# Fitting a Helical Minibinder to a DUF5655 Protein

The binding site on this bacterial DUF5655 domain-containing protein poses a problem of mixed chemistry. Its helices expose valine, leucine and proline alongside glutamine and acidic residues. Covering nonpolar surface is generally favorable, but covering a polar group strips away water that a new partner must replace. A binder has to balance the two.

Target sequence: MATIEVARQKASERRVRADAAEEQGRRFIEATAVPVMQQVLSVLRVEGYAYRLSTPVGAARLVSEKHHEDFIDLAVDTTQDPVTIMTRVSHVRGQRVSTTERPLGSGADLKQLTDEHVLEFLLEALPVFVER

Starting binder, with 94 residues and three helices: SLEGLSPDEQRPVILERLKGTPEYRALRKAFAELIKEYRKVSAAEERWERAIEEGASEEEVREAREEVERAAAVFEVPLQKFVEAWRAYFALRP

The predicted pose of the binder on its target:
């Protein structure tokens, strides 16, 4: 039976690891996801699609300027253990908003996530928004 | 093979087929080169910002800015290639 002291020590260690993972996720968004999304945005603009990139702390979102509920989002998700990058795709269908969420890279460890995971996600999500 | 599927059911099948194309592979390769060159521009911009913050001479700040401009000009080549690969890939879509 673990003592109260042992339980407190393990909880403290878990909190330290969670804080470090959140910081790593934030760095991934800023240093990796944002640059990829900026390049994709450049192409969207050349192709005539009105989008903007919103970068609140811990997230990056490509948002349609015509329909604000049309967006593609990458965000640090601290509700997961371990902390992950959650993807969200929101698309207006008539009077409903369809929302899909899944972990980036099928939940791969944060330190194994790359710019190619971000590009692959964007190439899978964008066709709904750029169909002609 | 897509007969009888809803658009939501067709999309994953179409995506898997597209991932097997030379256009998809070329797009992924052009992207890798684009990001590599973007990082060079970003690094030059950081050096320029540091020169300003550290109070470097007017000449040193100007030289750093000129490095950013040169890196940005080189970056146009892989950017154009990425746009072309993007167009080829998205042209495969029905």
């Amino acid at each position: 039976m673990a003592t109260i002291e042992v339980a407190r020590q393990k909880a403290s260690e878990r909190r330290v690891r969670a804080d470090a993972a959140e910081e790593q996720g934030r760095r991934f968004i800023e240093a990796t996801a944002v640059p990829v999304m900026q390049q994709v945005l450049s192409v969207l603009r050349v192709e005539g699609y009105a989008y903007r990139l919103s970068t609140p702390v811990g997230a990056a979102r490509l948002v349609s300027e015509k329909h604000h509920e049309d967006f593609i989002d990458l965000a640090v998700d601290t509700t997961q253990d371990p902390v992950t990058i959650m993807t969200r795709v929101s698309h207006v269908r008539g009077q409903r908003v369809s929302t899909t969420e899944r972990p980036l890279g099928s939940g791969a460890d944060l330190k194994q996530l790359t710019d190619e995971h971000v590009l692959e996600f964007l190439l899978e999500a964008l066709p709904v928004f750029v169909e002609r | 093979s897509l007969e009888g599927l809803s658009p939501d059911e067709q999309r994953p099948v179409i995506l898997e087929r597209l991932k097997g194309t030379p256009e998809y592979r070329a797009l992924r390769k052009a992207f890798a080169e684009l990001i590599k060159e973007y990082r060079k521009v970003s690094a030059a911009e950081e050096r320029w910002e540091r020169a300003i913050e550290e109070g470097a001479s007017e000449e040193e700040v100007r030289e750093a800015r000129e490095e950013v401009e040169r890196a940005a000009a080189v970056f146009e080549v892989p950017l154009q290639k990425f746009v072309e690969a993007w167009r080829a890939y998205f042209a495969l879509r029905p």

All structures and changes in binding described here are computed predictions, unconfirmed by measurement. Each variant makes one substitution in the baseline, meaning the best binder so far, and is compared with it.

## 1. Ile35Tyr

With Ile35Tyr in place, the target is predicted to be engaged about as well as by the baseline. On binder helix 2, isoleucine rests against target Val36. Tyrosine also reaches target Pro35 and Asp115, but binder Phe31 and Arg39 lose their hold on that aspartate. Gains and losses may cancel, and isoleucine stays.

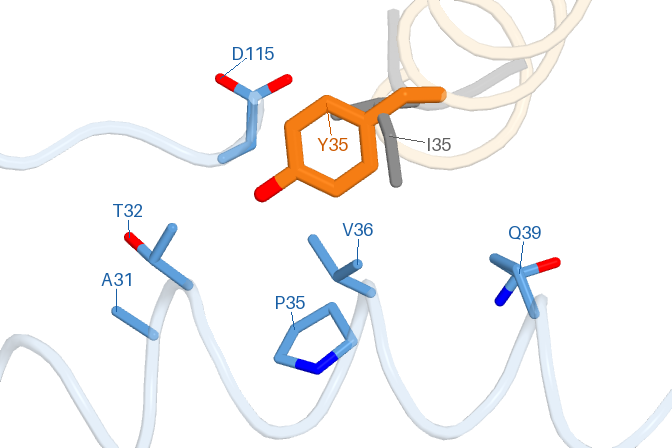
Ile35Tyr, with the old side chain in gray, the new one in orange, and target residues including Pro35, Val36 and Asp115 in blue. Each close-up shows one of several predicted models, with close polar atoms joined by dashes; the description keeps to bonds found in a majority of the models.

## 2. Phe90Leu

With Phe90Leu applied, binding is expected to be greatly reduced. The phenylalanine, on binder helix 3, covers target Leu123, Pro127 and Val130. The variant yields no reliable model of the complex, so its contacts are unknown, but leucine is probably too small to replace the ring. Phenylalanine is retained.

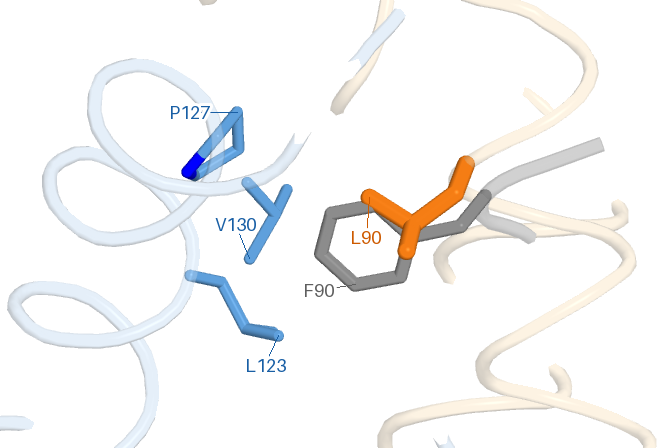
Phe90Leu beside target Leu123, Pro127 and Val130.

## 3. Phe31Trp

Phe31Trp renders the modelled binder far less sticky toward the target. Phenylalanine projects from binder helix 2 onto target Val36, Asp115 and Leu119. With tryptophan, the binder cannot be placed with confidence, perhaps because the larger ring overfills this space. The substitution is dropped.

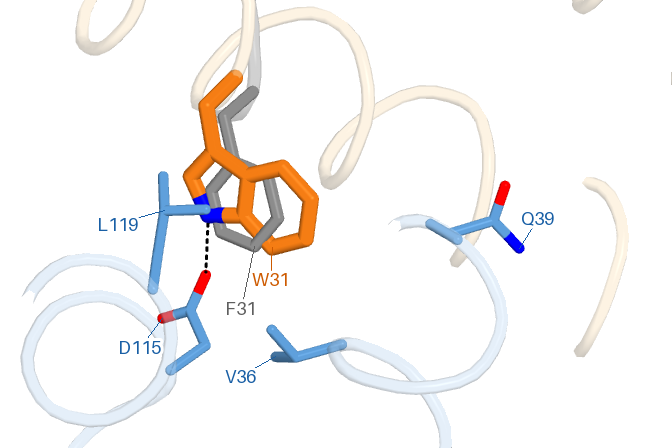
Phe31Trp among target Val36, Gln39, Asp115 and Leu119.

## 4. Ala32Tyr

The Ala32Tyr variant may well bind less tightly than the baseline, according to the prediction. Alanine, on binder helix 2, only grazes target Glu116, whereas tyrosine lies against it and forms a hydrogen bond. However, binder Phe31 loses target Asp115, and binder Trp86 loses target Leu123. The new bond seems not to repay the disturbed packing, so alanine stays.

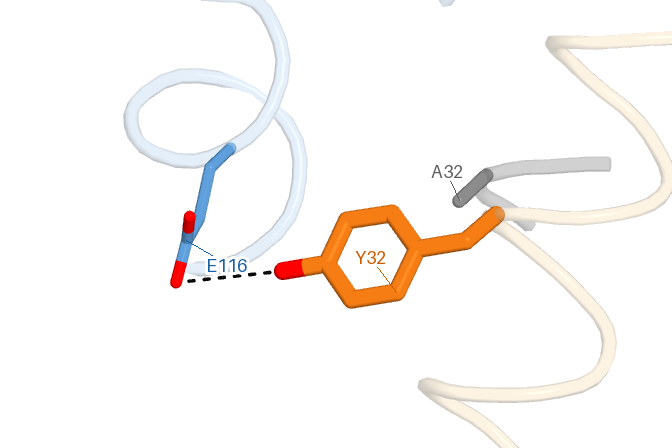
Ala32Tyr next to target Glu116.

## 5. Ser42Leu

As far as predicted binding goes, Ser42Leu is beneficial. Serine, on binder helix 2, has no lasting contact with the target, while leucine reaches target Pro35. Binder Arg11 and Phe75 also pick up target Val128 and Gln39, respectively, although binder Trp86 loses target Leu123. Covering the nonpolar proline ring plausibly explains the gain. This variant becomes the baseline.

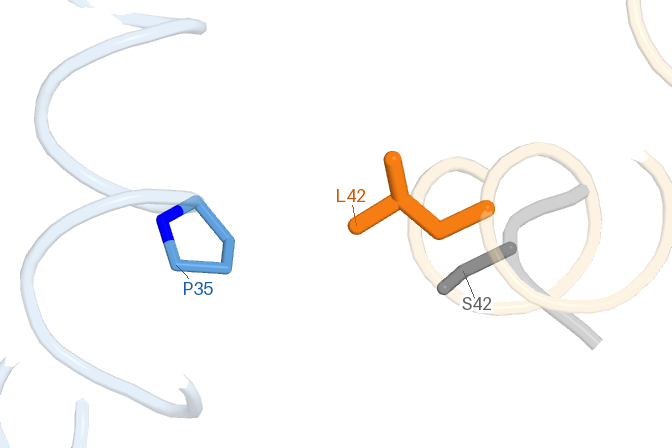
Ser42Leu beside target Pro35.

## 6. Trp86Ile

Between Trp86Ile and the baseline, a large predicted advantage goes to the baseline. Tryptophan, on binder helix 3, spans target Val40, Val43 and Leu126. No dependable bound arrangement emerges with isoleucine, which is hydrophobic but presumably too short to bridge these residues. Tryptophan is kept.

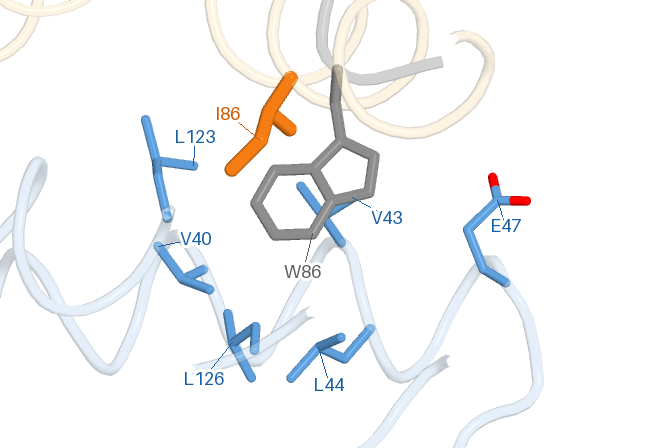
Trp86Ile with target residues including Val40, Val43, Leu123 and Leu126.

## 7. Leu15Arg

With Leu15Arg in place, the target is expected to be engaged about as well as by the baseline. Either side chain leans from binder helix 1 against target Glu124. Arginine forms no salt bridge despite the opposite charge nearby, which may explain the lack of change. Leucine remains.

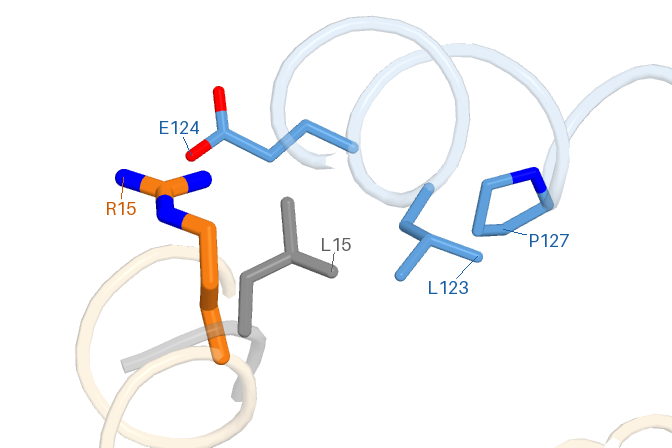
Leu15Arg near target Leu123, Glu124 and Pro127.

## 8. Phe90Val

With Phe90Val applied, computed binding is sharply reduced. In the current baseline, this helix 3 ring contacts target Leu123 and Val130. Valine, like leucine before it, leaves the binder's placement uncertain. Together the results suggest that hydrophobicity is insufficient here without the ring's size or flat shape. The baseline stands.

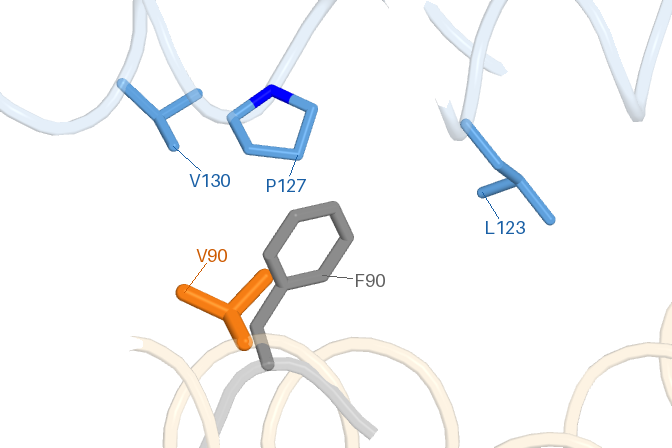
Phe90Val facing target Leu123, Pro127 and Val130.

## 9. Arg93Ile

Arg93Ile renders the modelled binder far stickier toward the target. In the binder's terminal loop, arginine touches target Pro127 and forms a salt bridge with target Glu131. Isoleucine keeps only the proline contact. Binder Leu15 also gains target Pro127, and binder Phe31 gains target Glu116, whose backbone loses a hydrogen bond from binder Arg28.

A compact nonpolar group may suit the proline better than a flexible charged one, and salt bridges often yield little once the cost of shedding water is paid. Arg93Ile joins Ser42Leu in the baseline.

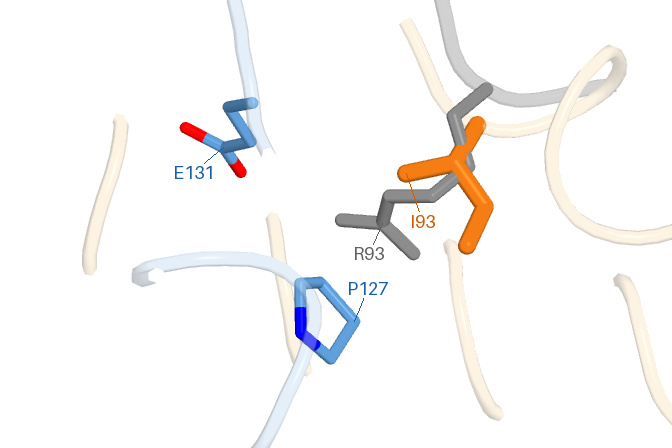
Arg93Ile beside target Pro127 and Glu131.

## 10. Arg28Lys

Arg28Lys against the baseline is a predicted tie. Both residues, on binder helix 2, lie against target Glu116 and pair with its charge. Lysine adds a salt bridge to target Glu120, but binder Lys19 loses its own bridge there, and binder Phe31 leaves target Glu116. The charge pairing appears merely redistributed, and arginine stays.

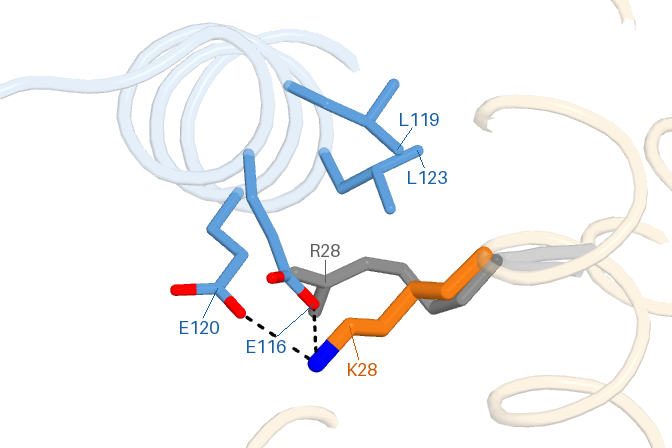
Arg28Lys with target Glu116, Leu119, Glu120 and Leu123.

## 11. Ala72Leu

For predicted binding, Ala72Leu is neutral. Neither side chain at this position on binder helix 3 makes persistent contact with the target, so the added nonpolar surface apparently has nothing to cover. The substitution is not carried forward.

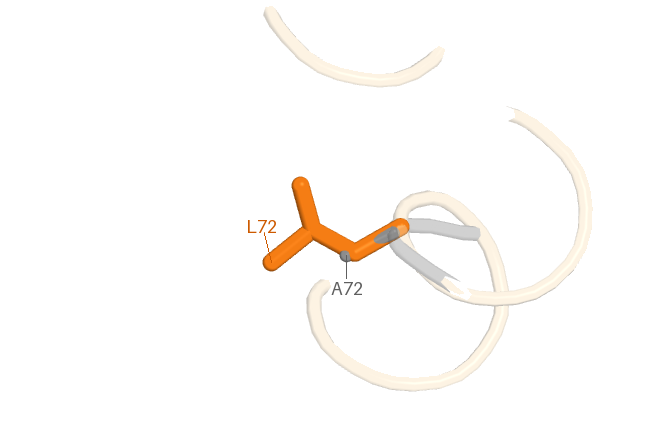
Ala72Leu, with no target residue close enough to be drawn.

## 12. Ile93Tyr

With Ile93Tyr in place, the target is predicted to be engaged less well than by the baseline. Tyrosine preserves the binder loop's contact with target Pro127 and adds packing and a hydrogen bond to target Glu131. These contacts alone do not explain the decline. As with arginine, engaging the glutamate may cost more than it returns. Isoleucine is retained.

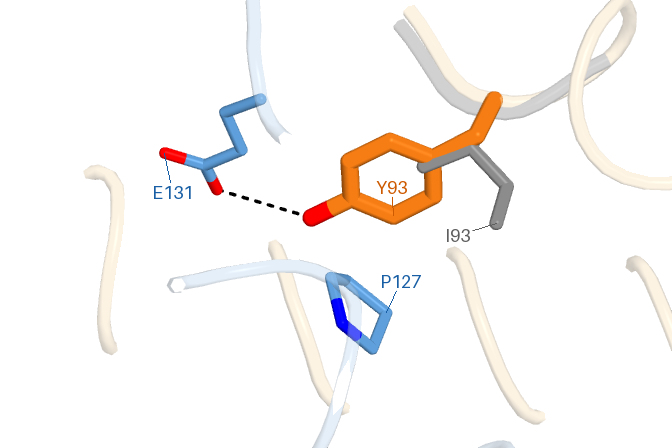
Ile93Tyr near target Pro127 and Glu131.

## 13. Leu34Asp

With Leu34Asp applied, binding is expected to be enhanced. Aspartate, like leucine, sits on binder helix 2 against target Gln39. Binder Phe82 now meets that glutamine too, and binder Ile35 reaches target Asp115. The aspartate's own contact offers no clear explanation, though its neighbors may settle more favorably. Leu34Asp enters the baseline.

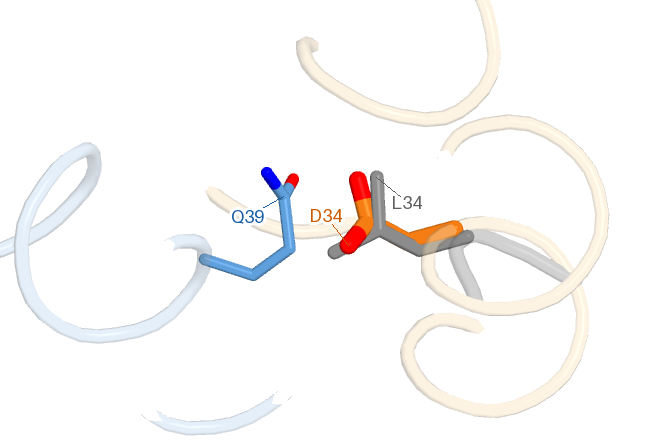
Leu34Asp next to target Gln39.

## 14. Val83Arg

Val83Arg leaves the modelled binder about as sticky as before. Valine, on binder helix 3, just brushes target Val43, Val46 and Glu47. Arginine rests against target Val46 but forms no salt bridge with the glutamate. The position seems peripheral, and valine stays.

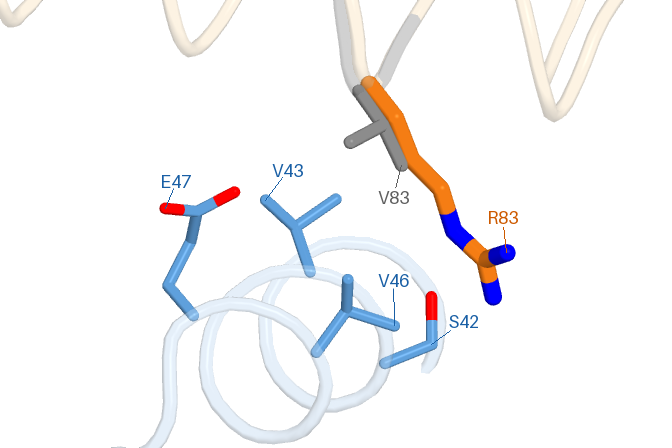
Val83Arg near target Ser42, Val43, Val46 and Glu47.

## 15. Tyr38Gln

Taken alone, Tyr38Gln is predicted to loosen binding relative to the baseline. Tyrosine, on binder helix 2, lies across target Pro35, Gln38 and Gln39 and hydrogen bonds to target Gln38. Glutamine keeps that bond and adds others to target Gln39 and the backbone of target Pro35.

Yet packing against target Gln38 disappears, binder Ile35 loses target Pro35 and Asp115, and binder Arg39 loses its hydrogen bond to the backbone of target Ala31. The added polar contacts apparently cannot replace the fit that the ring supports. Tyrosine is kept.

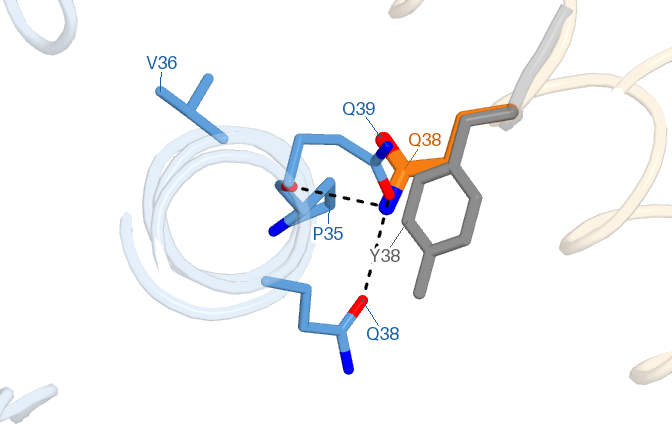
Tyr38Gln among target Pro35, Val36, Gln38 and Gln39.

## 16. Tyr38Asn

As far as computed binding goes, Tyr38Asn is strongly detrimental. Of the tyrosine's partners, asparagine retains only target Gln39. Binder Ile35 and Arg39 suffer the same losses as with glutamine, although binder Phe90 gains target Pro127. Asparagine is probably too short to make glutamine's partly compensating hydrogen bonds. The baseline is unchanged.

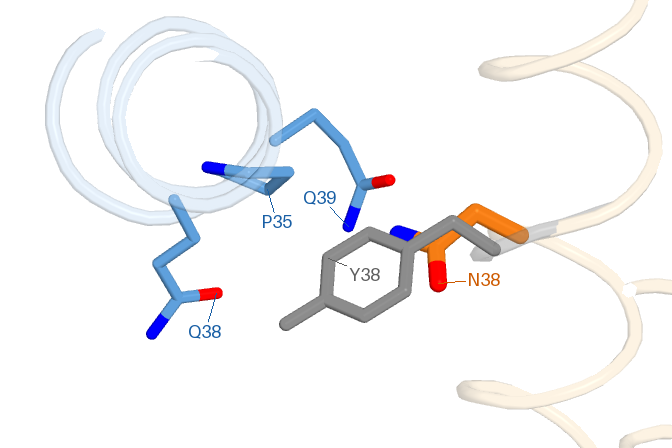
Tyr38Asn beside target Pro35, Gln38 and Gln39.

## 17. Ile35Lys

Between Ile35Lys and the baseline, the predicted advantage lies with the baseline. This helix 2 isoleucine now contacts target Pro35, Val36 and Asp115. Lysine forms a salt bridge with the aspartate but abandons the proline and valine, while binder Phe31 loses target Asp115 and Glu116. Since the tolerated tyrosine also covers the proline and valine, that coverage likely matters more than a charge pair. Isoleucine stays.

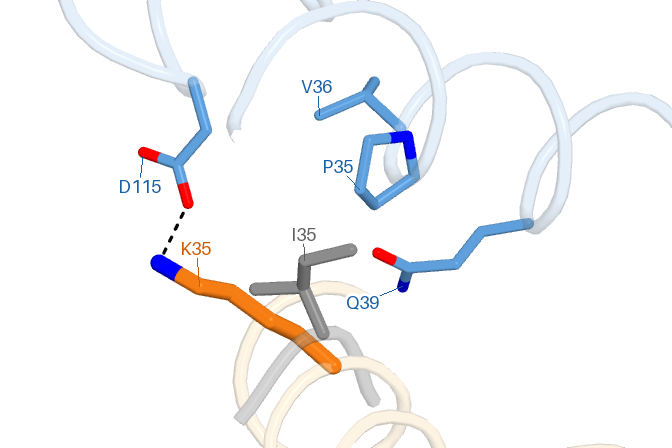
Ile35Lys with target Pro35, Val36, Gln39 and Asp115.

## 18. Arg28Lys

With Arg28Lys in place, now alongside Leu34Asp, the target is again predicted to be engaged about as well as by the baseline. From binder helix 2, lysine keeps the salt bridge to target Glu116 and adds one to target Glu120, but neither it nor binder Phe31 retains packing against target Glu116. The exchange appears even, and arginine remains.

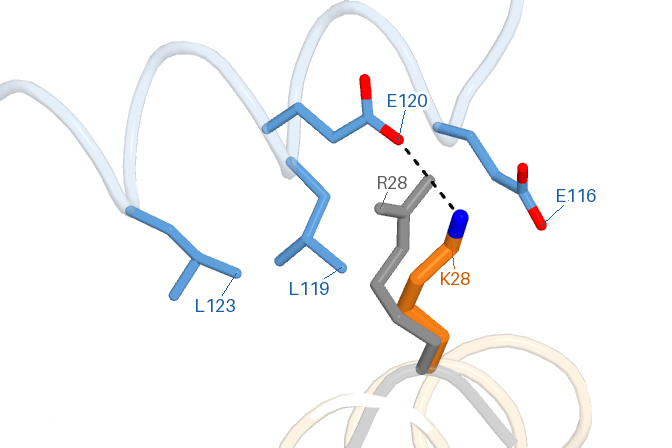
Arg28Lys near target Glu116, Leu119, Glu120 and Leu123.

## The resulting design

The best design combines Leu34Asp, Ser42Leu and Arg93Ile. It is predicted to bind far better than the starting binder, and its interface is modelled with confidence.

Final sequence: SLEGLSPDEQRPVILERLKGTPEYRALRKAFAEDIKEYRKVLAAEERWERAIEEGASEEEVREAREEVERAAAVFEVPLQKFVEAWRAYFALIP

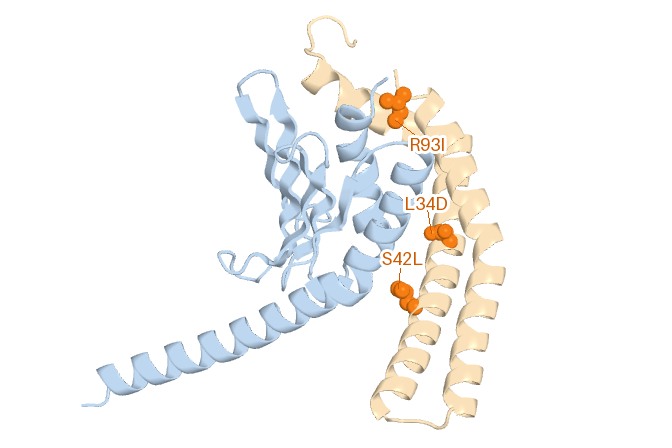
The whole final complex, with the target in pale blue, the binder in pale orange, and side chains that differ from the start as orange spheres.

## What this target asks of a binder

The predictions favor an aromatic core of binder Phe31, Tyr38, Trp86 and Phe90. Phe31 fits against target Val36 and Leu119, while binder Tyr38 covers target Pro35 and hydrogen bonds to target Gln38. On binder helix 3, Trp86 and Phe90 share the nonpolar surface of target Val40, Val43, Leu123, Leu126 and Val130.

Around this core, the models favor aliphatic side chains facing the target's prolines: binder Ile35 and Leu42 at target Pro35, and binder Ile93 at target Pro127. Aspartate is preferred to leucine at binder position 34, beside target Gln39. Binder Lys19, Arg28, Arg39 and Arg87 pair with the target's acidic residues, though only position 28 is varied, and lysine serves about equally there.

The changes to avoid are shrinking the rings at binder positions 38, 86 and 90, enlarging Phe31, and placing tyrosine at 32 or 93. Above all, the predictions argue against giving up well-fitted packing to obtain an extra hydrogen bond or salt bridge.